# Substitutions in a minibinder against a fungal TauD/TfdA-like protein

The surface covered by the binder, on a fungal TauD/TfdA-like domain-containing protein, comprised two short helices bearing nonpolar side chains and the more polar loops and strands around them. The binder was a 63-residue pair of helices. All structures and binding changes described here were computed, and none was measured.

Target sequence: MAVVHDAPDPAINGSPSRPPLQPTGILDGIHHVDLTPVIGREFPTARLADWIHAPNADELLKELAYIISSRGVVFFRSQDNLTNEMQKRLMQRLGELSGKPADSTLHIHPVLNTSSNVAQDRDPDQEISTISSSLIRQLGSYRSAESGLSGKKQTSTGSWHSDIGYEVVPADYTSLRLTQLPTTGGDTLWASGYEIYDRISPPYQKFLEGLTATFGRPDFLAAVQSHGYELYSQPRGSPQNVGGALTAVHPVVRTNPVTGWRSVYPVGQNARFINGVTAEESESLLQWFKALLIHNHDVQVRFRWQNVNDVAIWDNRCTFHTATYDFDGLGERSGNRAVGIGEEPYFDPASQSRREALAGQAIGSPFKDGQDPGGLGMRVGV

Starting binder: MTYAERMLEIFMEIRDLEYDDFKEKEKKFEKEGFDSPEYKKLKKKFERFEEDFEDEVREYFGS

The predicted pose of the binder on its target:
């Protein structure tokens, strides 16, 4: 063990001082569609600007925060009057109303936002990131022979991720508003970390709950720094998100502070290795988590972007997501993203799984919890 | 120049610099061939950078 990693007790480290939210039902009368039994809710006709400016905005947005954290991702169509400033404010308010630390704000990218770059470029908005298919294509056509960035159409098995896990205090909510759409294609998929946890057998759940993972981008970061780029070293949405290390230790199983539910967390490129196990065991565990979300289509939701200014808002603490790259020759795809910073991840041993929490509710679920054992459908050995 | 266009410049420059560094180091193995443990380690490190780079591009620009 090259790095002695005395994993802090995840249940104590960064634990929130506030209880999980309770839903009020204030949004139940708004037209909505649950897209799957597990993940995703669409609001086809609601206007976010109306909620943001309502006299009871705090009540509406607090309930929205709970819905996002319980459903993983929510969708809004044709938000034509939502500006970048409103999008940033919305992300901050969702976190605030659901109990994030008072000093957590919005994400600032450590590479793009150096003070020397910002001053030269006159681009004022450090808290909006722009996605762009035309910029990806420029990178692909600007070749290194061995880079392989030429817009390959293959499964993006390495693209499933949650945002900014390399920070000590990673993301809570992300919003994406697409401002340019291809004729078809470019759908985004999300998957439930709650359901992944629920599909793992109780003995393995217990084992994983004692583990941490190291997150980071060591090879990309090393390249950036070795070539003389100064990283943005001021706070990047939290006073703990400073400096150039861009590595963090997080629990393998985390408790979502909004719902109180357990989720598997280390999925994607930023999840480098599991601590306290061999390198082979770490790779096997990380591959297993990815396989659970890729091969179990019923833990996923696919969103077809249909209209300019369609919006998705998701909770990075309980979901993973990936884009698709299937629209070559069908037009460009671009949009604006704002990312909230939440709290330091923790595991609370007193927390429940989503399945346990829902079994305790007096609601008309089409399934009884426990009819589907924790090892259900988990064909990990196959 | 927008932040997105600035990020494109940074990605291009870093990729070019890493590629040039790899090719310069690779020259040391031209006479010996490319089957030594030292070369395989060098190549694996570059391939890991390319994976990280590709994921960063897709995460940043491709959501």
């Amino acid at each position: 063990m090259a790095v002695v990693h005395d994993a802090p007790d995840p249940a104590i480290n960064g634990s929130p001082s506030r209880p999980p939210l309770q839903p009020t039902g204030i949004l139940d009368g708004i037209h909505h569609v649950d897209l799957t039994p597990v993940i995703g809710r669409e609001f086809p006709t609601a206007r976010l600007a109306d909620w943001i400016h309502a006299p009871n905005a705090d009540e509406l947005l607090k309930e929205l925060a709970y819905i996002i954290s319980s459903r993983g991702v929510v969708f809004f169509r044709s938000q034509d009057n939502l500006t970048n400033e409103m999008q940033k404010r919305l992300m901050q308010r969702l976190g605030e109303l659901s109990g994030k630390p008072a000093d957590s704000t919005l994400h600032i990218h450590p590479v793009l936002n150096t003070s020397s770059n910002v001053a030269q470029d006159r681009d004022p908005d450090q808290e909006i990131s722009t996605i762009s298919s035309s910029l990806i294509r420029q990178l692909g056509s600007y070749r290194s022979a061995e880079s392989g960035l030429s817009g390959k159409k293959q499964t993006s098995t390495g693209s499933w991720h949650s945002d900014i896990g390399y920070e000590v205090v990673p993301a809570d909510y992300t919003s994406l508003r697409l401002t340019q759409l291809p004729t078809t294609g470019g759908d985004t998929l999300w998957a439930s970390g709650y359901e992944i946890y629920d599909r793992i057998s109780p003995p393995y759940q217990k084992f994983l709950e004692g583990l941490t993972a190291t997150f980071g981008r060591p090879d990309f970061l090393a390249a950036v720094q070795s070539h003389g780029y100064e990283l943005y070293s001021q706070p990047r949405g939290s006073p703990q998100n400073v400096g150039g290390a861009l590595t963090a230790v997080h629990p393998v199983v985390r408790t979502n502070p909004v719902t109180g539910w357990r989720s598997v967390y280390p999925v994607g490129q930023n999840a480098r290795f599991i601590n306290g196990v061999t390198a082979e065991e770490s790779e096997s565990l990380l591959q297993w988590f990815k396989a659970l979300l890729i091969h179990n289509h019923d833990v996923q939701v696919r969103f077809r972007w249909q209209n300019v200014n369609d919006v998705a808002i998701w909770d990075n603490r309980c979901t993973f997501h990936t884009a698709t790259y299937d629209f070559d020759g069908l037009g460009e795809r671009s949009g604006n993203r704002a990312v909230g910073i939440g709290e330091e991840p923790y595991f609370d041993p007193a927390s429940q799984s989503r399945r346990e929490a829902l079994a305790g509710q007096a609601i008309g679920s089409p399934f009884k919890d426990g009819q589907d054992p924790g090892g259900l459908g988990m064909r990990v050995g196959v | 120049m927008t932040y997105a266009e600035r990020m494109l410049e940074i990605f291009m420059e870093i990729r070019d610099l890493e590629y040039d560094d790899f090719k310069e180091k690779e020259k040391k193995f031209e006479k010996e061939g490319f089957d030594s443990p030292e070369y395989k380690k060098l190549k694996k490190k570059f391939e890991r950078f390319e994976e990280d780079f590709e994921d960063e591009v897709r995460e940043y620009f491709g959501s």

Below, residues numbered up to 63 belong to the binder and those above 100 to the target. Each step was compared with the baseline, the best design up to that point, initially the starting binder.

## Step 1: F49P, E50P and F53V

In the second helix, Phe49 and Phe53 both rested on target Phe220, while Glu50 grazed Glu146 and Ser147. The substitutions seemed to hurt predicted binding severely. No reliable pose emerged, plausibly because consecutive prolines disrupt a helix and both aromatic rings were gone.

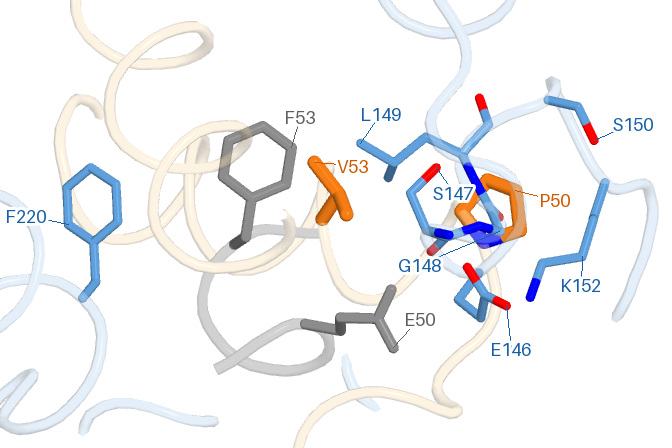
E50P and F53V overlaid on the earlier pose near Glu146, Leu149 and Phe220, with old side chains gray, new ones orange and target residues blue. Dashes in these pictures mark polar contacts in a single prediction; the description keeps to bonds found in a majority of the models.

## Step 2: Y3W and E50D

Tyr3 lay along a target loop from Leu112 to Gln126, and Glu50 was peripheral. The pair left predicted binding essentially as it was, and the baseline stood. Trp3 retained Leu112 and Gln126, suggesting room for a larger ring, while Asp50 remained marginal.

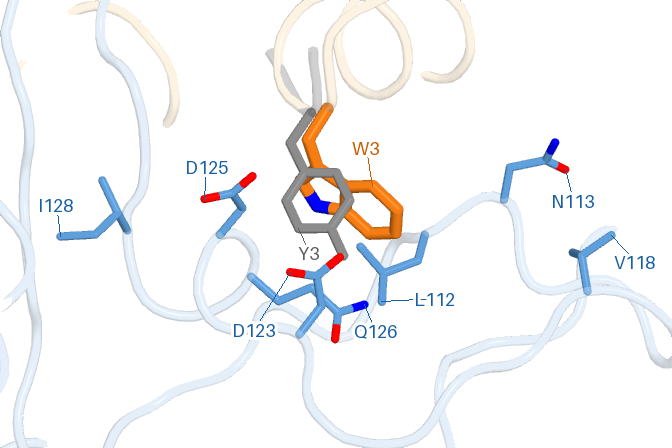
Y3W beside Leu112, Asp125 and Gln126.

## Step 3: D16M, R48Q and E51Q

Asp16 hydrogen-bonded to Tyr142, Arg48 formed a salt bridge with Asp219, and Glu51 had no lasting partner. The result was an equally good predicted binder, which was not adopted. Met16 still lay against Tyr142, but both polar bonds disappeared, so they were apparently dispensable in this combination.

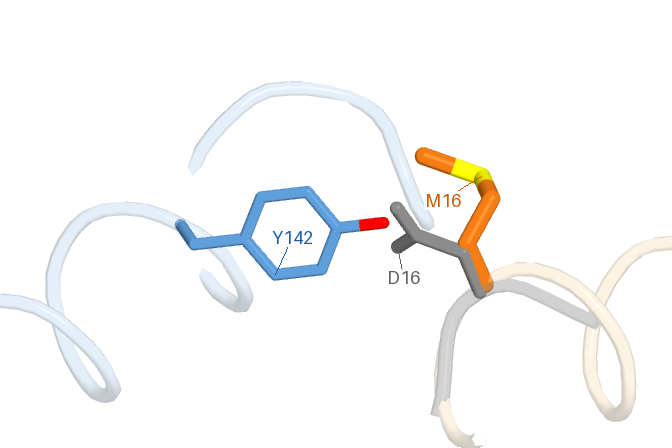
D16M beside Tyr142.

## Step 4: E56M and Y60V

Glu56 hydrogen-bonded to His109 and paired with Arg217; Tyr60 rested on His109 and Ser129. Modelled binding persisted about unchanged, and the baseline was kept. Met56 reached His109, Arg217 and Phe220, perhaps replacing polar bonds with packing. Val60 preserved the backbone hydrogen bond to Arg337.

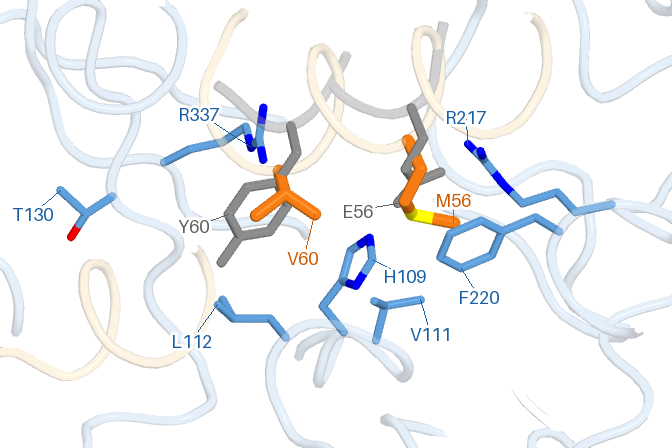
Y60V and E56M near His109, Arg217, Phe220 and Arg337.

## Step 5: R6M, E18D and E50K

Arg6 paired with Asp121, Glu18 hydrogen-bonded to His227, and Glu50 sat at the rim. These changes appeared to harm predicted binding, and the pose became uncertain. Steps 2 and 3 had lost the Asp121 salt bridge harmlessly, so the shorter Asp18 or the charge reversal at position 50 may have mattered more.

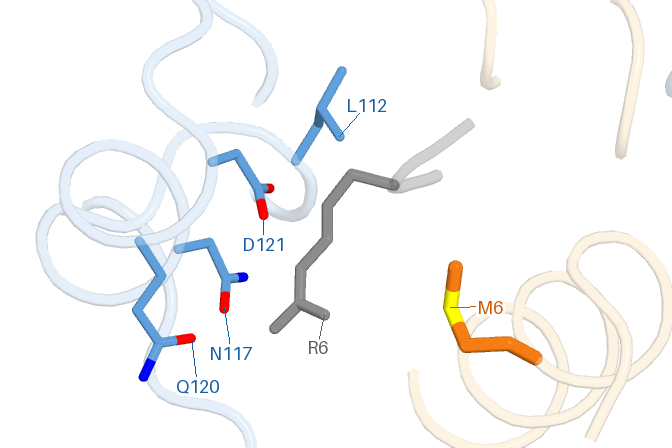
R6M overlaid on the earlier pose near Leu112 and Asp121.

## Step 6: M7K and S63N

Met7 contacted Val111 and Leu112, and the terminal Ser63 hydrogen-bonded to Arg333 and Arg337. Together the substitutions boosted predicted binding and became the baseline. Lys7 stayed against Leu112, Asn63 met Ile131, and binder Asp52 gained a hydrogen bond to the Asp219 backbone. Other hydrogen bonds were lost, so the contacts offered no clear explanation.

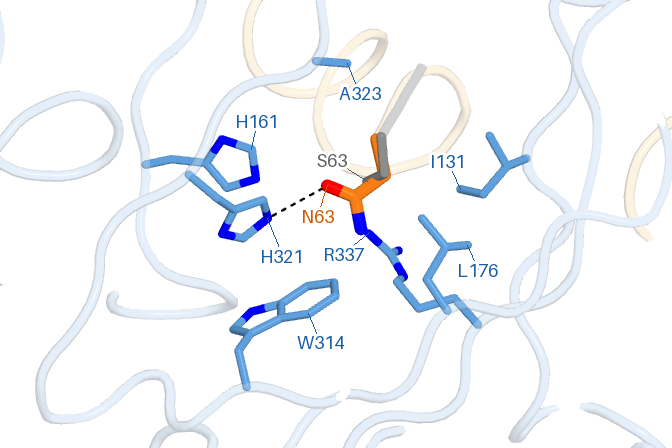
S63N near Ile131, His321 and Arg337.

## Step 7: A4F, E56Y and R58L

Ala4 touched Thr130, Glu56 bonded to His109 and Arg217, and Arg58 hydrogen-bonded to Ser159 while resting on Tyr325. The variant was a weaker predicted binder and was set aside. Phe4 additionally reached Leu135, Tyr56 Val111 and Leu58 Lys153, but the polar bonds vanished. Since Met56 had been tolerated, poorly fitting bulk was as plausible a cause as the lost charge.

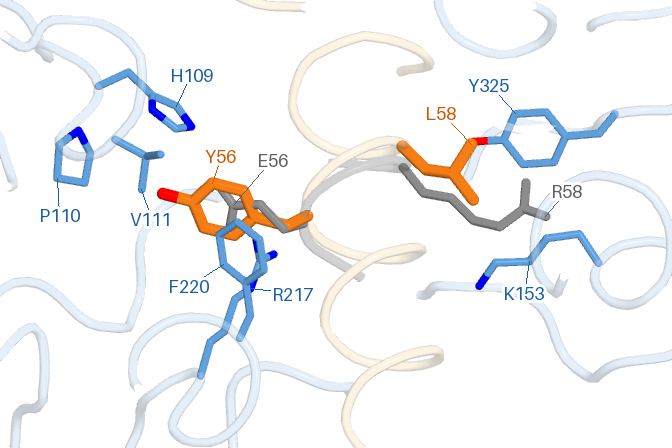
E56Y and R58L near His109, Lys153, Arg217 and Tyr325.

## Step 8: I14H, Y19A and F53M

Ile14 nestled against Val224 and Tyr229, Tyr19 hydrogen-bonded to Glu146, and Phe53 contacted Leu139, Leu149 and Phe220. Predicted binding deteriorated sharply, and the model could not place the binder with assurance. A polar ring at position 14 and the removal of two aromatics probably eroded the nonpolar fit.

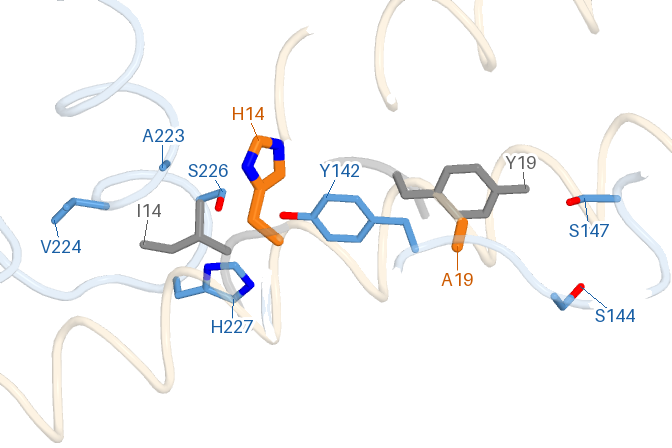
I14H and Y19A near Tyr142, Ser144, Val224 and His227.

## Step 9: Y3H and I14Y

Tyr3 now only brushed its target loop, whereas Ile14 lay against Val224 and Tyr229. The pair seemed to impair predicted binding, with no dependable pose. As in step 8, a ring had replaced Ile14, hinting that this site preferred an aliphatic side chain, although His3 could have contributed.

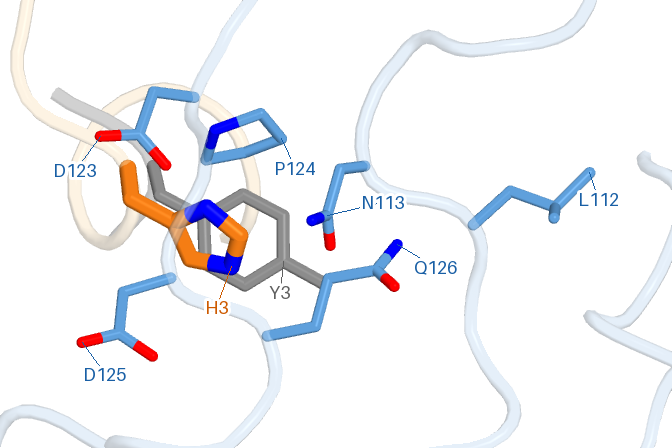
Y3H near Leu112, Asn113 and Gln126.

## Step 10: I10L, E18T and R58Y

Ile10 sat between Leu112 and Tyr229, Glu18 bonded to His227, and Arg58 contacted Ser159 and Tyr325. Their net effect was to raise predicted binding, and all three were carried forward. Leu10 kept the same neighbors, Thr18 hydrogen-bonded to His227 through both backbone and side chain, and Tyr58 lay against Ile136 and Tyr325. Either the added backbone bond or the aromatic packing could have helped.

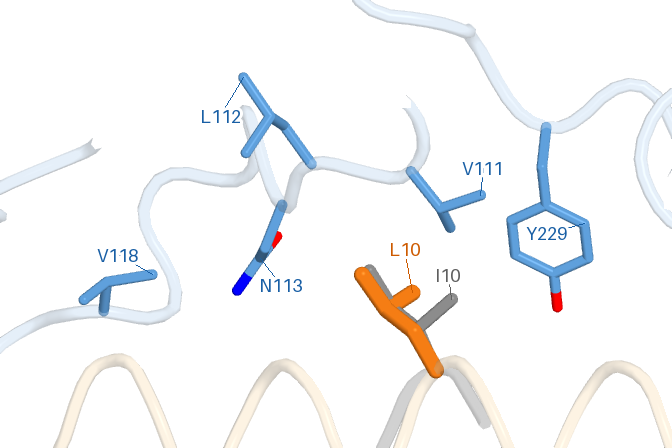
I10L beside Leu112 and Tyr229.

## Step 11: L8A, L17Q and E51K

Leu8 touched Leu135 and Gln138, Leu17 leaned on His227 and Tyr229, and Glu51 had no regular contact. The substitutions yielded a much stronger predicted binder, which became the baseline. Gln17 hydrogen-bonded to both His227 and Tyr229, whose polar groups leucine could not satisfy. Ala8 retained Leu135, Lys51 skimmed Gly158, and binder Tyr3 and Lys7 engaged Asn113. The new hydrogen bonds offered a likely explanation, though no substitution was tested alone.

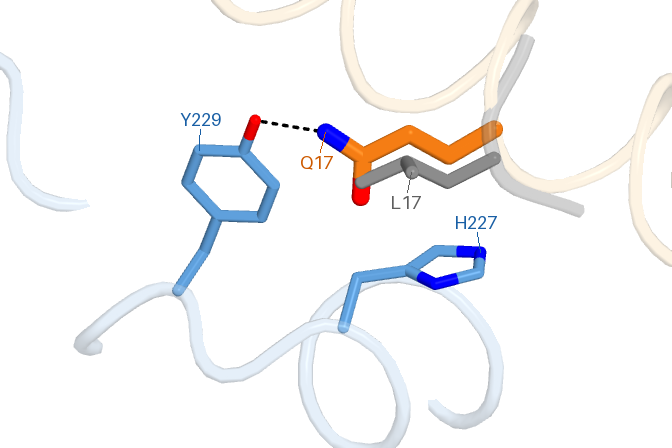
L17Q beside His227 and Tyr229.

## Step 12: E56P and F61Y

Glu56 bonded to His109 and Arg217. Phe61 lay against Leu135, Ile136 and Leu139, its backbone hydrogen-bonded to that of Ser132. Computed binding fell steeply, and no trustworthy pose remained. Proline probably distorted the helix, and the added hydroxyl may have suited the nonpolar patch poorly.

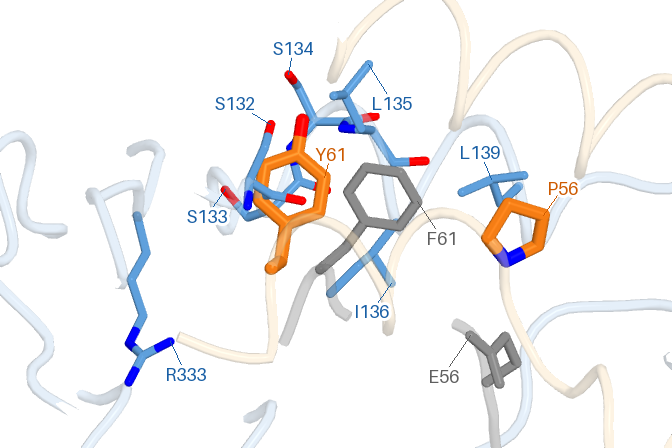
F61Y and E56P overlaid on the earlier pose near Ser132, Leu135, Ile136 and Leu139.

## Step 13: K7L, F46R and F61L

Lys7 hydrogen-bonded to Asn113 and the Val111 backbone, Phe46 had no persistent target partner, and Phe61 covered its nonpolar patch. The changes appeared to weaken predicted binding and were discarded. Leu7 touched His109 and Leu112 without those hydrogen bonds, Leu61 kept the Ser132 bond but packed against Ile136 alone, and Arg46 stayed clear of the target. Either loss could have accounted for the decline.

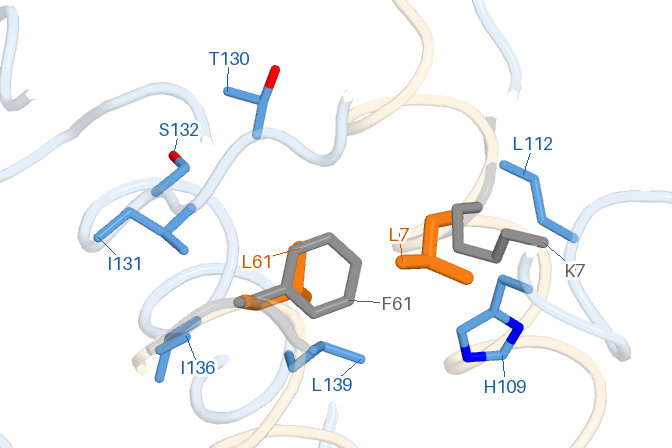
F61L and K7L near His109, Leu112, Ser132 and Ile136.

## Step 14: E13I and F49L

Glu13 hydrogen-bonded to Tyr229, and Phe49 covered Asp219, Phe220 and Ala223. The pair greatly reduced predicted binding and was dropped. Ile13 touched Tyr229 without bonding, and Leu49 no longer reached Phe220. Either the hydrogen bond or the aromatic contact, or both, probably mattered.

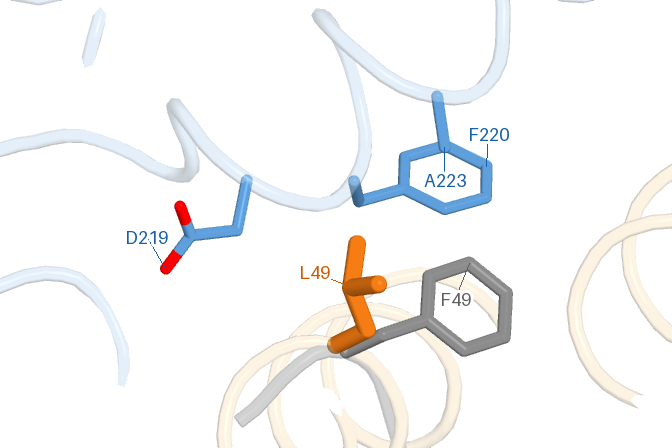
F49L beside Asp219, Phe220 and Ala223.

## Step 15: Y3F and T18V

Tyr3 lay against Asp121, Pro124 and Gln126, its backbone bonded to Asn113; Thr18 bonded to His227. Removing both hydroxyls left a far weaker predicted binder, and the baseline held. Phe3 stayed on the loop but lost Asn113, Val18 merely touched His227, and binder Lys7 lost its bond to Val111. Similar shapes apparently could not replace the polar interactions.

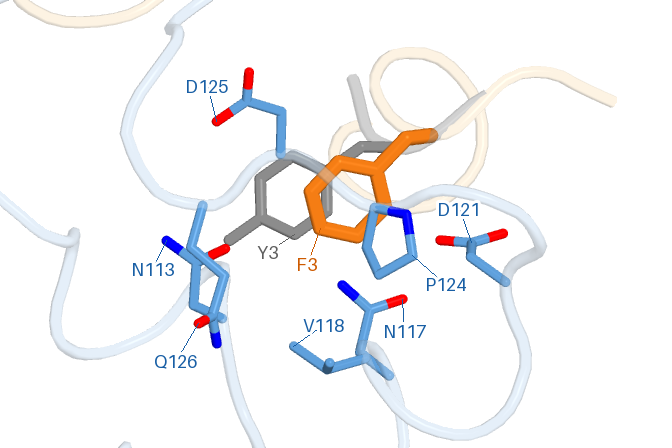
Y3F near Asn113, Asp121, Pro124 and Gln126.

## Step 16: A4L, F53Y and F61L

Ala4 touched Thr130, Phe53 met Phe220, and Phe61 rested on Leu135, Ile136 and Leu139. For this variant, predicted binding worsened greatly. Leu4 added Leu135, Tyr53 added Leu149, and Leu61 kept its partners, so these contacts did not explain the result. As in step 7, a larger residue at position 4 might have displaced the first helix.

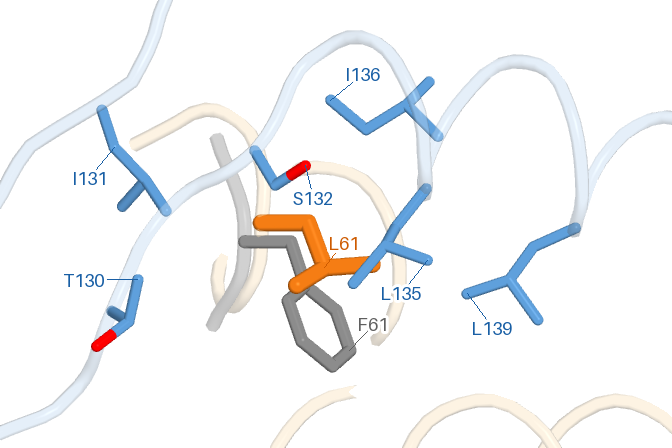
F61L beside Ser132, Leu135, Ile136 and Leu139.

## The final design

The best design was that of step 11, carrying M7K, L8A, I10L, L17Q, E18T, E51K, R58Y and S63N. Its interface was modelled with confidence, and its predicted binding far exceeded that of the starting binder.

Final sequence: MTYAERKAELFMEIRDQTYDDFKEKEKKFEKEGFDSPEYKKLKKKFERFEKDFEDEVYEYFGN

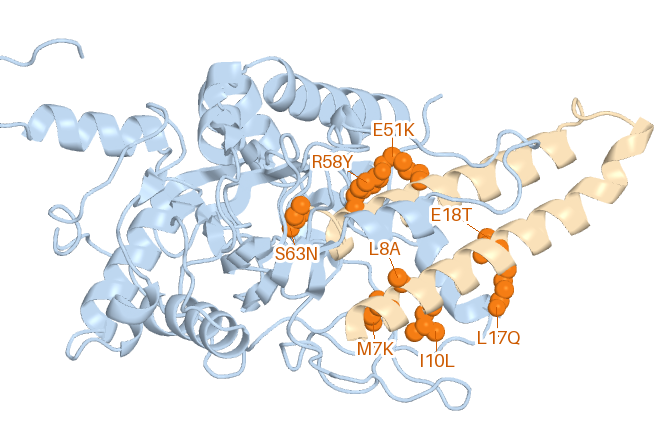
The final complex, with the target pale blue, the binder pale orange and the substituted side chains as orange spheres.

## What the predictions favored for this target

Because substitutions came in groups, preferences at single positions remained inferences. The predictions favored a nonpolar center: phenylalanines at binder positions 49 and 53 against target Phe220, another at 61 against Leu135, Ile136 and Leu139, and aliphatic residues at 10 and 14 beside Tyr229. Tyr58 suited Ile136 and Tyr325.

Around this center, they favored hydrogen-bonding side chains: Glu13, Gln17 and Thr18 facing Tyr229 and His227, and Lys7, with Tyr3 nearby, at the Val111–Asn113 loop. Position 56 accepted glutamate or methionine, and positions 16, 48 and 60 also tolerated change.

They disfavored variants with helical prolines, bulky residues at position 4, rings at 14, replacements of the three central phenylalanines, or nonpolar residues in place of the hydrogen-bonding groups at 7, 13 and 18.